# A nanobody against a bacterial DUF4258 protein

A phenylalanine sits on a helix of the target, a bacterial DUF4258 domain-containing protein, its nonpolar ring close in sequence to several acidic side chains.

Target sequence: MHLSRAAGSFLAQLERTGYNLSMVNWRRFRPADFEYDFDADKLAAHRVTFEEAVECFFSDFEVRRNKSYPDRFQLIGTTIGGRQLKIIFQLKPNQIVRIITGWPL

Starting nanobody: EVQLVESGGGLVQPGGSLTLSCAASGFTLSNYNMAWYRQAPGKKRELVAAITREGSPFYMDSVKGRFTISRDNAKNSVYLQMNSLRAEDTAVYYCARGATSPGGKASWGQGTLVTVSS

Backbone model:
Amino acid sequence: MHLSRAAGSFLAQLERTGYNLSMVNWRRFRPADFEYDFDADKLAAHRVTFEEAVECFFSDFEVRRNKSYPDRFQLIGTTIGGRQLKIIFQLKPNQIVRIITGWPL
Amino acid sequence: EVQLVESGGGLVQPGGSLTLSCAASGFTLSNYNMAWYRQAPGKKRELVAAITREGSPFYMDSVKGRFTISRDNAKNSVYLQMNSLRAEDTAVYYCARGATSPGGKASWGQGTLVTVSS
């Protein structure tokens, strides 16, 4: 679902006003949905499933900025099975998380 | 001791409905994200739905639009309302509290069996 002007509301408004995306209150973050490129399936190269990546967003995670890609974030979380993962994601409008890739730590 | 007790499973015809309940004890539910998982015979346990400590739900595509997860922190309970049930929903359903530390394991209930059959 990538046809929404909502891409221009949350993240673009933050960028237009000069807010640092690291100021997002991740403690109160509420993912509404997840997107992922199953054709490229970059997680599979690291033996991580999409389900495992989603699980990390419901753990006691932490988030860090990605220095190389300012519109991307690094989530460090734990799967239900106990694996610690780093997940690279973009935050899209309407609390949609686009999972890019990830790997075990 | 952390305990999660699932109930509400049973035999139901296709198209029917069931409500699963998860009673939590040994911890304050409001501090944790919670989830429902299921395991069909011969398959891996899979995520069905999750709910944040703030009450925001998430659903896997296979159940979106048919299942509703909710929480009642005052009763220390989590619920899964299952509608429009299909044969492929047959599984043991587990309530889970998500991991709270790196390398930590989730806490699981004993499961409740849901059988969808004519």

All structures and outcomes here are computed, and none has been confirmed by experiment. Numbering runs sequentially along each chain, without an antibody scheme. Every substitution is in the binder, whose antigen-binding loops are CDR1, CDR2 and CDR3. Each variant is made from and compared with the current lead, initially the starting nanobody.

## Variant 1: glycine in place of Asn33, tyrosine in place of Gly103

Neither Asn33 in CDR1 nor Gly103 in CDR3 has assignable contacts, because the starting nanobody cannot be placed reliably on the target. The variant ranks lower. Its placement is also uncertain, so contacts cannot explain the loss.

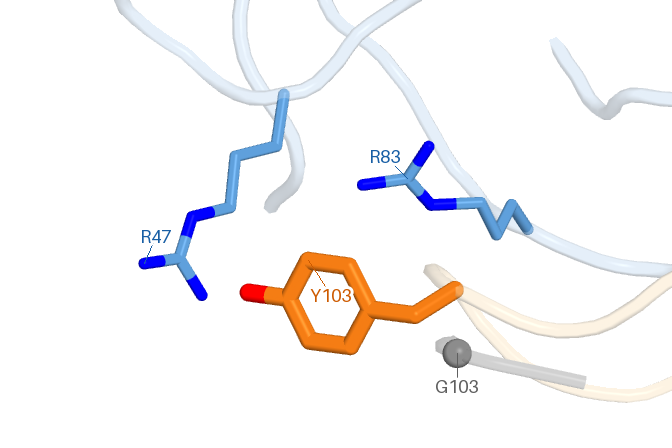
Tyrosine (orange) in place of Gly103 (gray), with target Arg47 and Arg83 (blue) and the old binder laid onto the new pose. Each close-up shows one of several predicted models, with close polar atoms joined by dashes; a bond that most other predictions lack is treated as absent in the text.

## Variant 2: isoleucine in place of Asn33

A branched hydrocarbon replaces the polar amide, whose partners are unknown. Predicted affinity is essentially unchanged. No dependable binding mode emerges, suggesting that hydrophobicity alone offers little here.

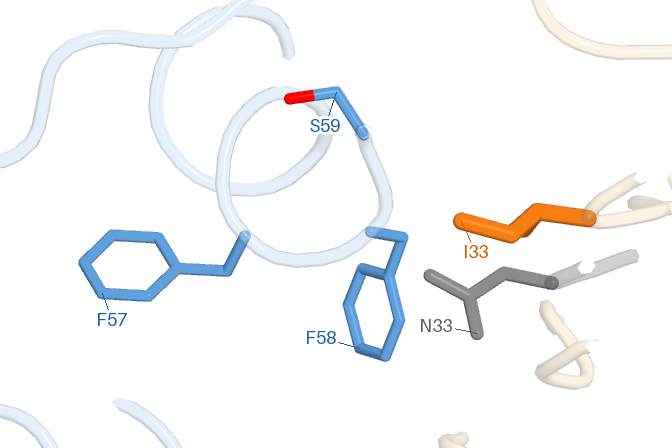
Isoleucine in place of Asn33, with target Phe57, Phe58 and Ser59.

## Variant 3: arginine in place of Ser56, leucine in place of Phe58

These CDR2 substitutions add a positive charge and remove a ring, at positions with no established contacts. Computed binding goes down. The pose remains unsettled, and neither change can be blamed individually.

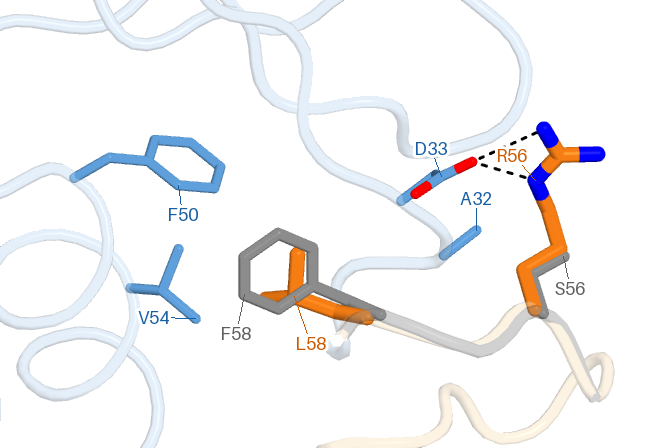
Arginine and leucine in place of binder Ser56 and Phe58, with target Ala32, Asp33, Phe50 and Val54, the old binder overlaid on the new pose.

## Variant 4: aspartate in place of Thr52, tyrosine in place of Phe58

CDR2, still without defined partners, gains a negative charge and a hydroxyl on its ring. The variant scores below the current lead. Its structure is too uncertain to supply a reason.

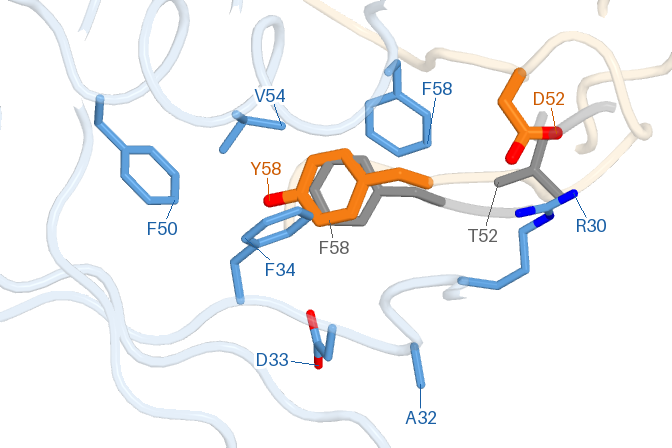
Aspartate and tyrosine in place of binder Thr52 and Phe58, with target Arg30, Phe34, Val54 and Phe58.

## Variant 5: arginine in place of Asn33

The short amide, with no assigned contacts, gives way to a long, positively charged side chain. Predicted affinity increases, and this variant becomes the current lead.

The nanobody now adopts a defined pose. Its Arg33 hydrogen-bonds to the backbone of target Glu55, Thr78 and Thr79 and rests against Ser59 and Ile80. Arginine's flat guanidinium group donates hydrogen bonds in several directions, which probably lets it bridge the target's helix and neighbouring strand.

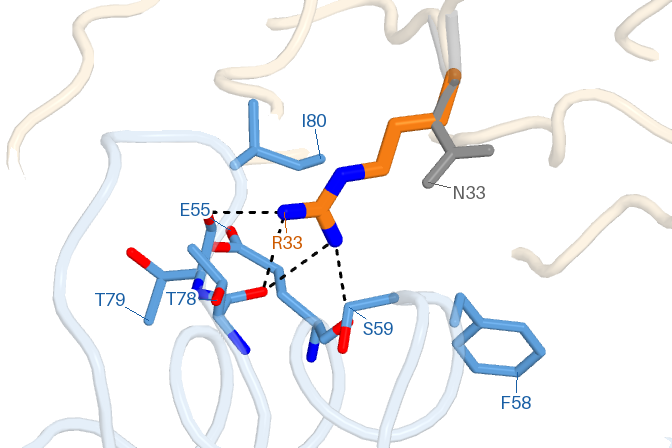
Arginine in place of Asn33, with target Glu55, Ser59, Thr78, Thr79 and Ile80, the old binder overlaid on the new pose.

## Variant 6: valine in place of Phe58, threonine in place of Ser101

Binder Phe58 lies against target Val54 and Phe58, while Ser101 in CDR3 grazes target Thr78 and Gly82. The pair of substitutions ranks lower.

Valine meets target Phe34 and Phe58, and threonine stays as peripheral as serine. In the binder's framework, Leu47 loses its backbone hydrogen bond to target Glu51, and Met60 loses contact with target Phe50. These indirect losses may contribute to the decline.

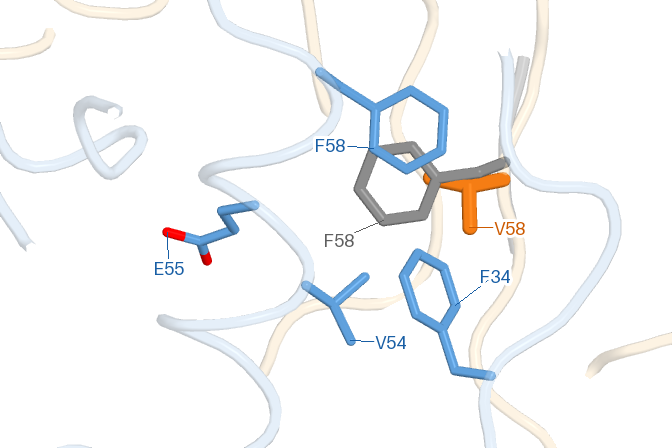
Valine in place of binder Phe58, with target Phe34, Val54, Glu55 and Phe58.

## Variant 7: isoleucine in place of Arg33, valine in place of Phe58

Arg33 holds the target's backbone, and binder Phe58 covers target Val54 and Phe58. With both replaced, computed binding goes down sharply. The pose becomes unreliable. Isoleucine's side chain cannot donate hydrogen bonds, although either substitution could be responsible.

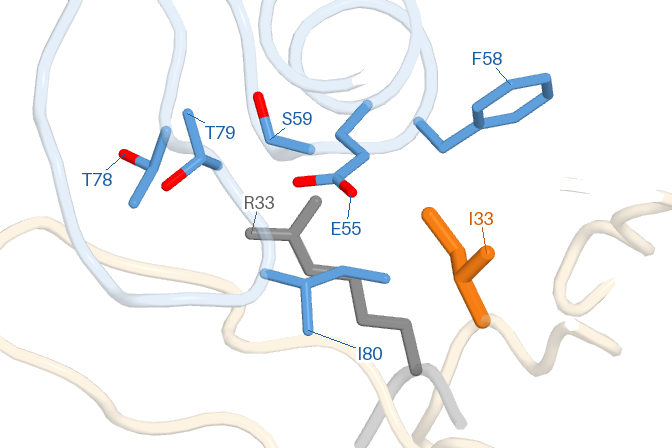
Isoleucine in place of Arg33, with target Glu55, Thr78, Thr79 and Ile80.

## Variant 8: lysine in place of Arg33

This substitution keeps the charge but removes the guanidinium that reaches the backbone of target Glu55, Thr78 and Thr79. The variant scores far below the current lead and has no trustworthy placement. Charge alone appears insufficient: lysine's compact ammonium group probably cannot span the same acceptors.

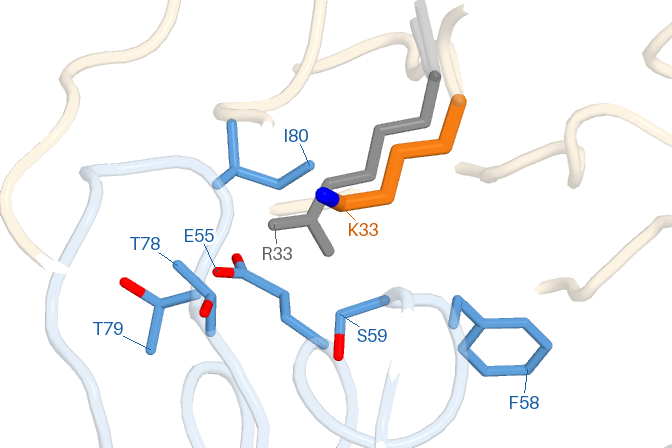
Lysine in place of Arg33, with target Glu55, Thr78, Thr79 and Ile80.

## Variant 9: histidine in place of Arg33, glutamine in place of Gly104

Arg33 bridges helix and strand, whereas Gly104 in CDR3 only brushes target Gly81 and Gly82. Predicted affinity decreases steeply, and the defined pose disappears. Histidine, shorter and mostly neutral, is probably a poor stand-in for arginine. The glutamine's own effect is unknown.

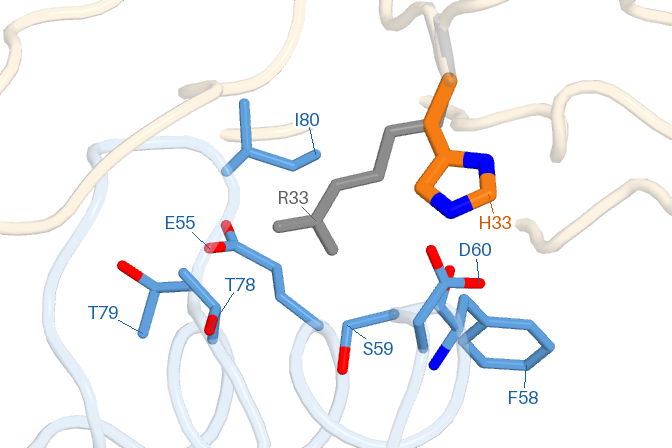
Histidine in place of Arg33, overlaid on the earlier pose, with target Glu55, Asp60, Thr78 and Thr79.

## Variant 10: lysine in place of Arg33, arginine in place of Ser101

Arginine leaves its backbone-binding position and appears where serine skims target Thr78 and Gly82. This variant ranks far lower, again without a settled pose. The added charge in CDR3 evidently does not make up for lysine at position 33.

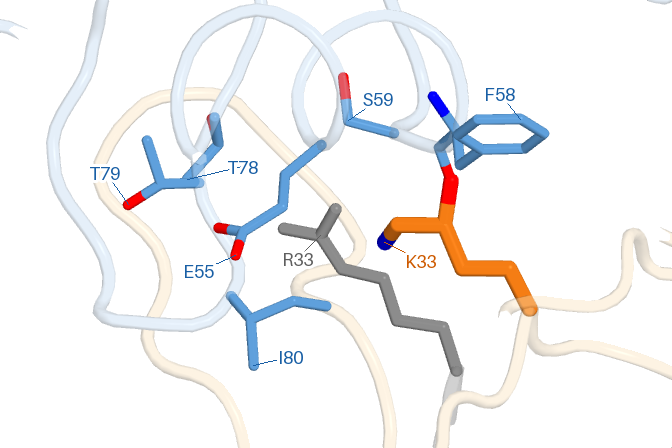
Lysine in place of Arg33, with target Glu55, Ser59, Thr78 and Ile80.

## Variant 11: valine in place of Phe58

Here the only change is to the binder ring that contacts target Val54 and Phe58. Computed binding goes down by a wide margin, and the placement becomes uncertain. The current lead seems to depend on this ring's nonpolar bulk. Contacts do not explain why the loss is milder alongside Thr101 in variant 6.

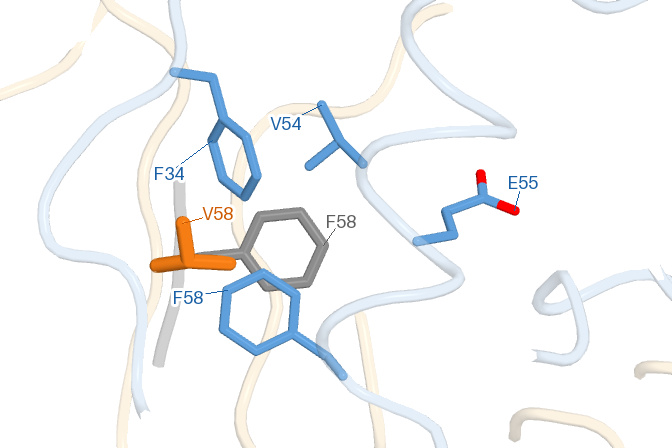
Valine in place of binder Phe58, with target Phe34, Val54 and Phe58.

## Variant 12: valine in place of Phe58, phenylalanine in place of Gly98

The binder gives up its ring against target Val54 and Phe58 and gains one in CDR3, where Gly98 scarcely reaches target Ile80. The variant ranks far higher, and both substitutions join Arg33 in the current lead.

Phe98 lies against target Glu55, Phe58 and Ile80, and Val58 against target Ala32, Phe34 and Phe58. The pose shifts, bringing binder Ala50 and Arg33 onto target Phe58 too. Arg33 loses its hydrogen bonds to the backbone of target Glu55 and Thr78, and trades packing against Ser59 for a bond to that residue's backbone.

Since valine alone is harmful, the gain can be traced to adding Phe98, which probably fills space that glycine leaves empty. Whether valine helps once Phe98 is present is untested.

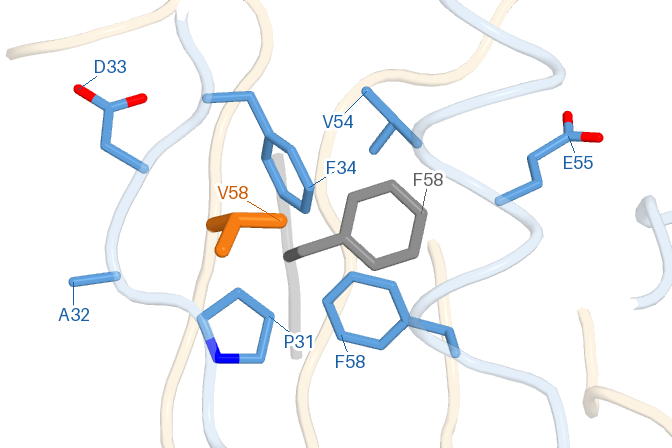
Valine in place of binder Phe58, with target Ala32, Phe34, Val54 and Phe58.

## Variant 13: tyrosine in place of Ser56, methionine in place of Pro102

Ser56 rests against target Arg30, and Pro102 in CDR3 makes marginal contact with target Thr78 and Gln84. Predicted affinity decreases.

Tyrosine adds a hydrogen bond to Arg30 and methionine contacts target Ile76, Gly77 and Gln84, but binder Glu54 parts from Arg30. That loss, or the removal of proline's rigidity, may outweigh the new contacts.

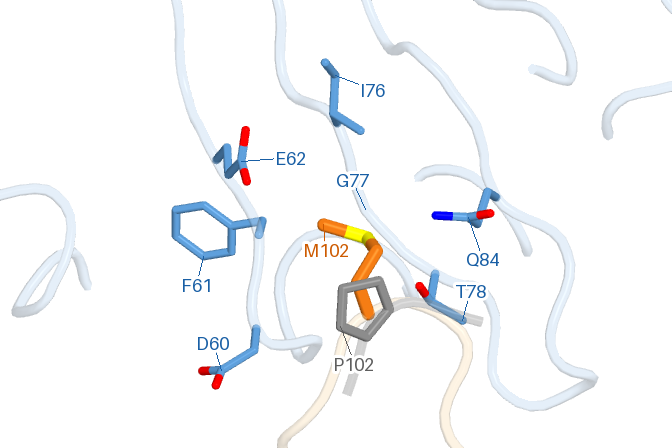
Methionine in place of Pro102, with target Ile76, Gly77, Thr78 and Gln84.

## Variant 14: aspartate in place of Thr52, asparagine in place of Ser56

Both original residues touch target Arg30, and Thr52 also meets target Phe58. The variant scores below the current lead.

Asparagine keeps the Arg30 contact, but aspartate hardly reaches either partner and forms no salt bridge. Threonine's methyl group plausibly suits the aromatic neighbour better than a carboxylate does, though the two substitutions are not tested separately.

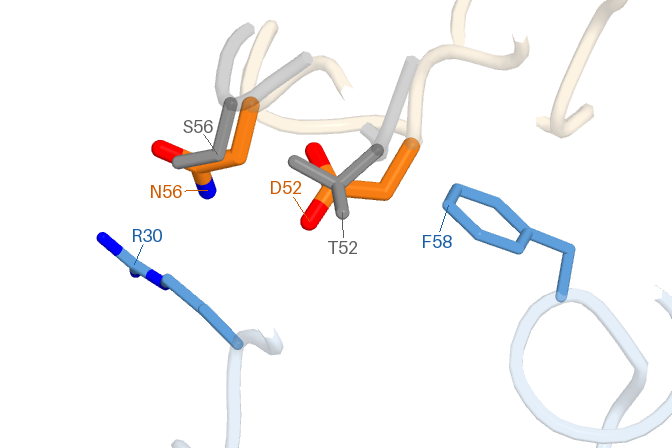
Aspartate and asparagine in place of Thr52 and Ser56, with target Arg30 and Phe58.

## Variant 15: tyrosine in place of Ala99

Ala99, next to Phe98 in CDR3, lightly touches target Ser59 and Asp60. With tyrosine there, computed binding goes down greatly and no reliable pose remains. The large ring may crowd the area where Arg33 meets the target, since light contact need not mean spare room.

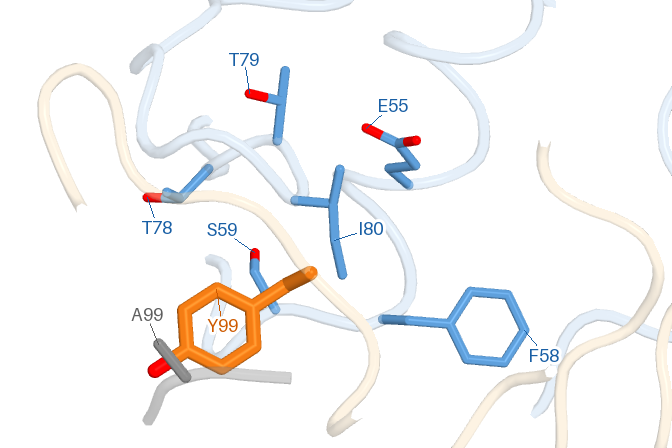
Tyrosine in place of Ala99, overlaid on the earlier pose, with target Phe58, Ser59, Thr78 and Ile80.

## Variant 16: proline in place of Ser56, glycine in place of Ala99

Ser56 contacts target Arg30, while Ala99 sits at the edge of target Ser59 and Asp60. The variant ranks much lower.

Proline meets target Ala32 instead, and glycine makes no consistent contact. Binder Ala106 loses its backbone hydrogen bond with target Ile80, and binder Glu46 approaches the like-charged target Glu51. Stiffening one loop while loosening another may disturb the fit, but neither substitution can be singled out.

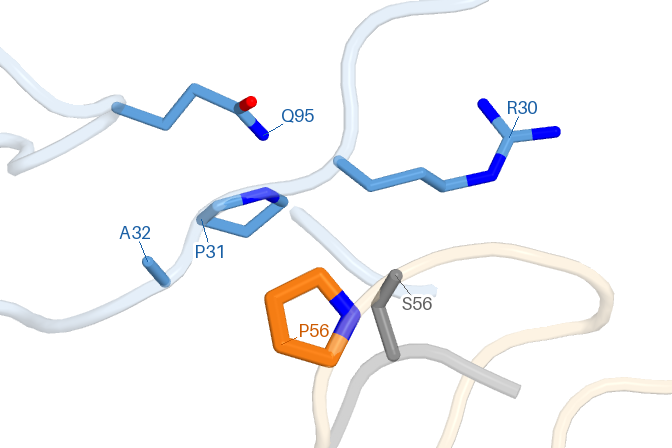
Proline in place of Ser56, with target Arg30, Pro31, Ala32 and Gln95.

## The resulting design

Variant 12 is the best overall and ranks far above the starting nanobody, with a confidently predicted interface. It carries arginine in place of Asn33, valine in place of Phe58 and phenylalanine in place of Gly98.

Final sequence: EVQLVESGGGLVQPGGSLTLSCAASGFTLSNYRMAWYRQAPGKKRELVAAITREGSPVYMDSVKGRFTISRDNAKNSVYLQMNSLRAEDTAVYYCARFATSPGGKASWGQGTLVTVSS

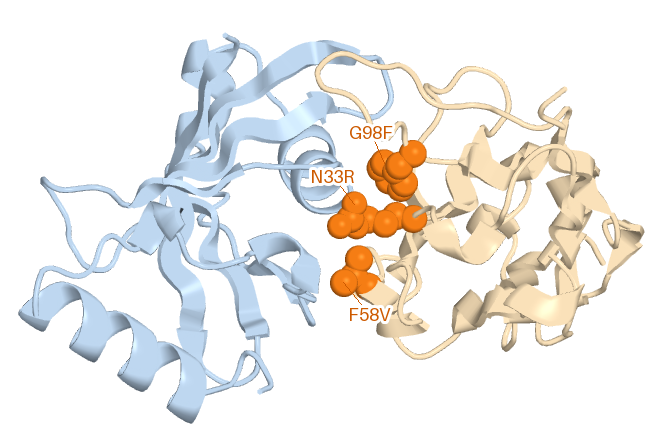
The whole final complex, with the target pale blue, the binder pale orange and side chains that differ from the start as orange spheres.

## What this target wants from a binder

The predictions favor nonpolar cover for target Phe58 and Ile80. A phenylalanine at binder position 98 reaches both. Binder Ala50, Thr52 and Val58 help surround the target's ring, while framework Tyr37 and Trp108 lie against Ile80.

They also favor arginine at position 33, where no tested alternative matches it. In the final model it touches target Phe58, hydrogen-bonds to the Ser59 backbone and forms a salt bridge with Asp60.

Polar contacts complete the modelled interface. Binder Tyr37 hydrogen-bonds to target Glu55, and binder Lys64 pairs with target Asp33. The backbones of binder Leu47, Gly103 and Ala106 bond to target Glu51, Thr78 and Ile80, respectively.

The predictions disfavor replacing Arg33, even with lysine, placing bulky tyrosine at position 99, and shrinking position 58 to valine without Phe98. More tentatively, because the evidence comes from paired substitutions, they favor keeping small, neutral Thr52 and Ser56 beside target Arg30, and proline at position 102.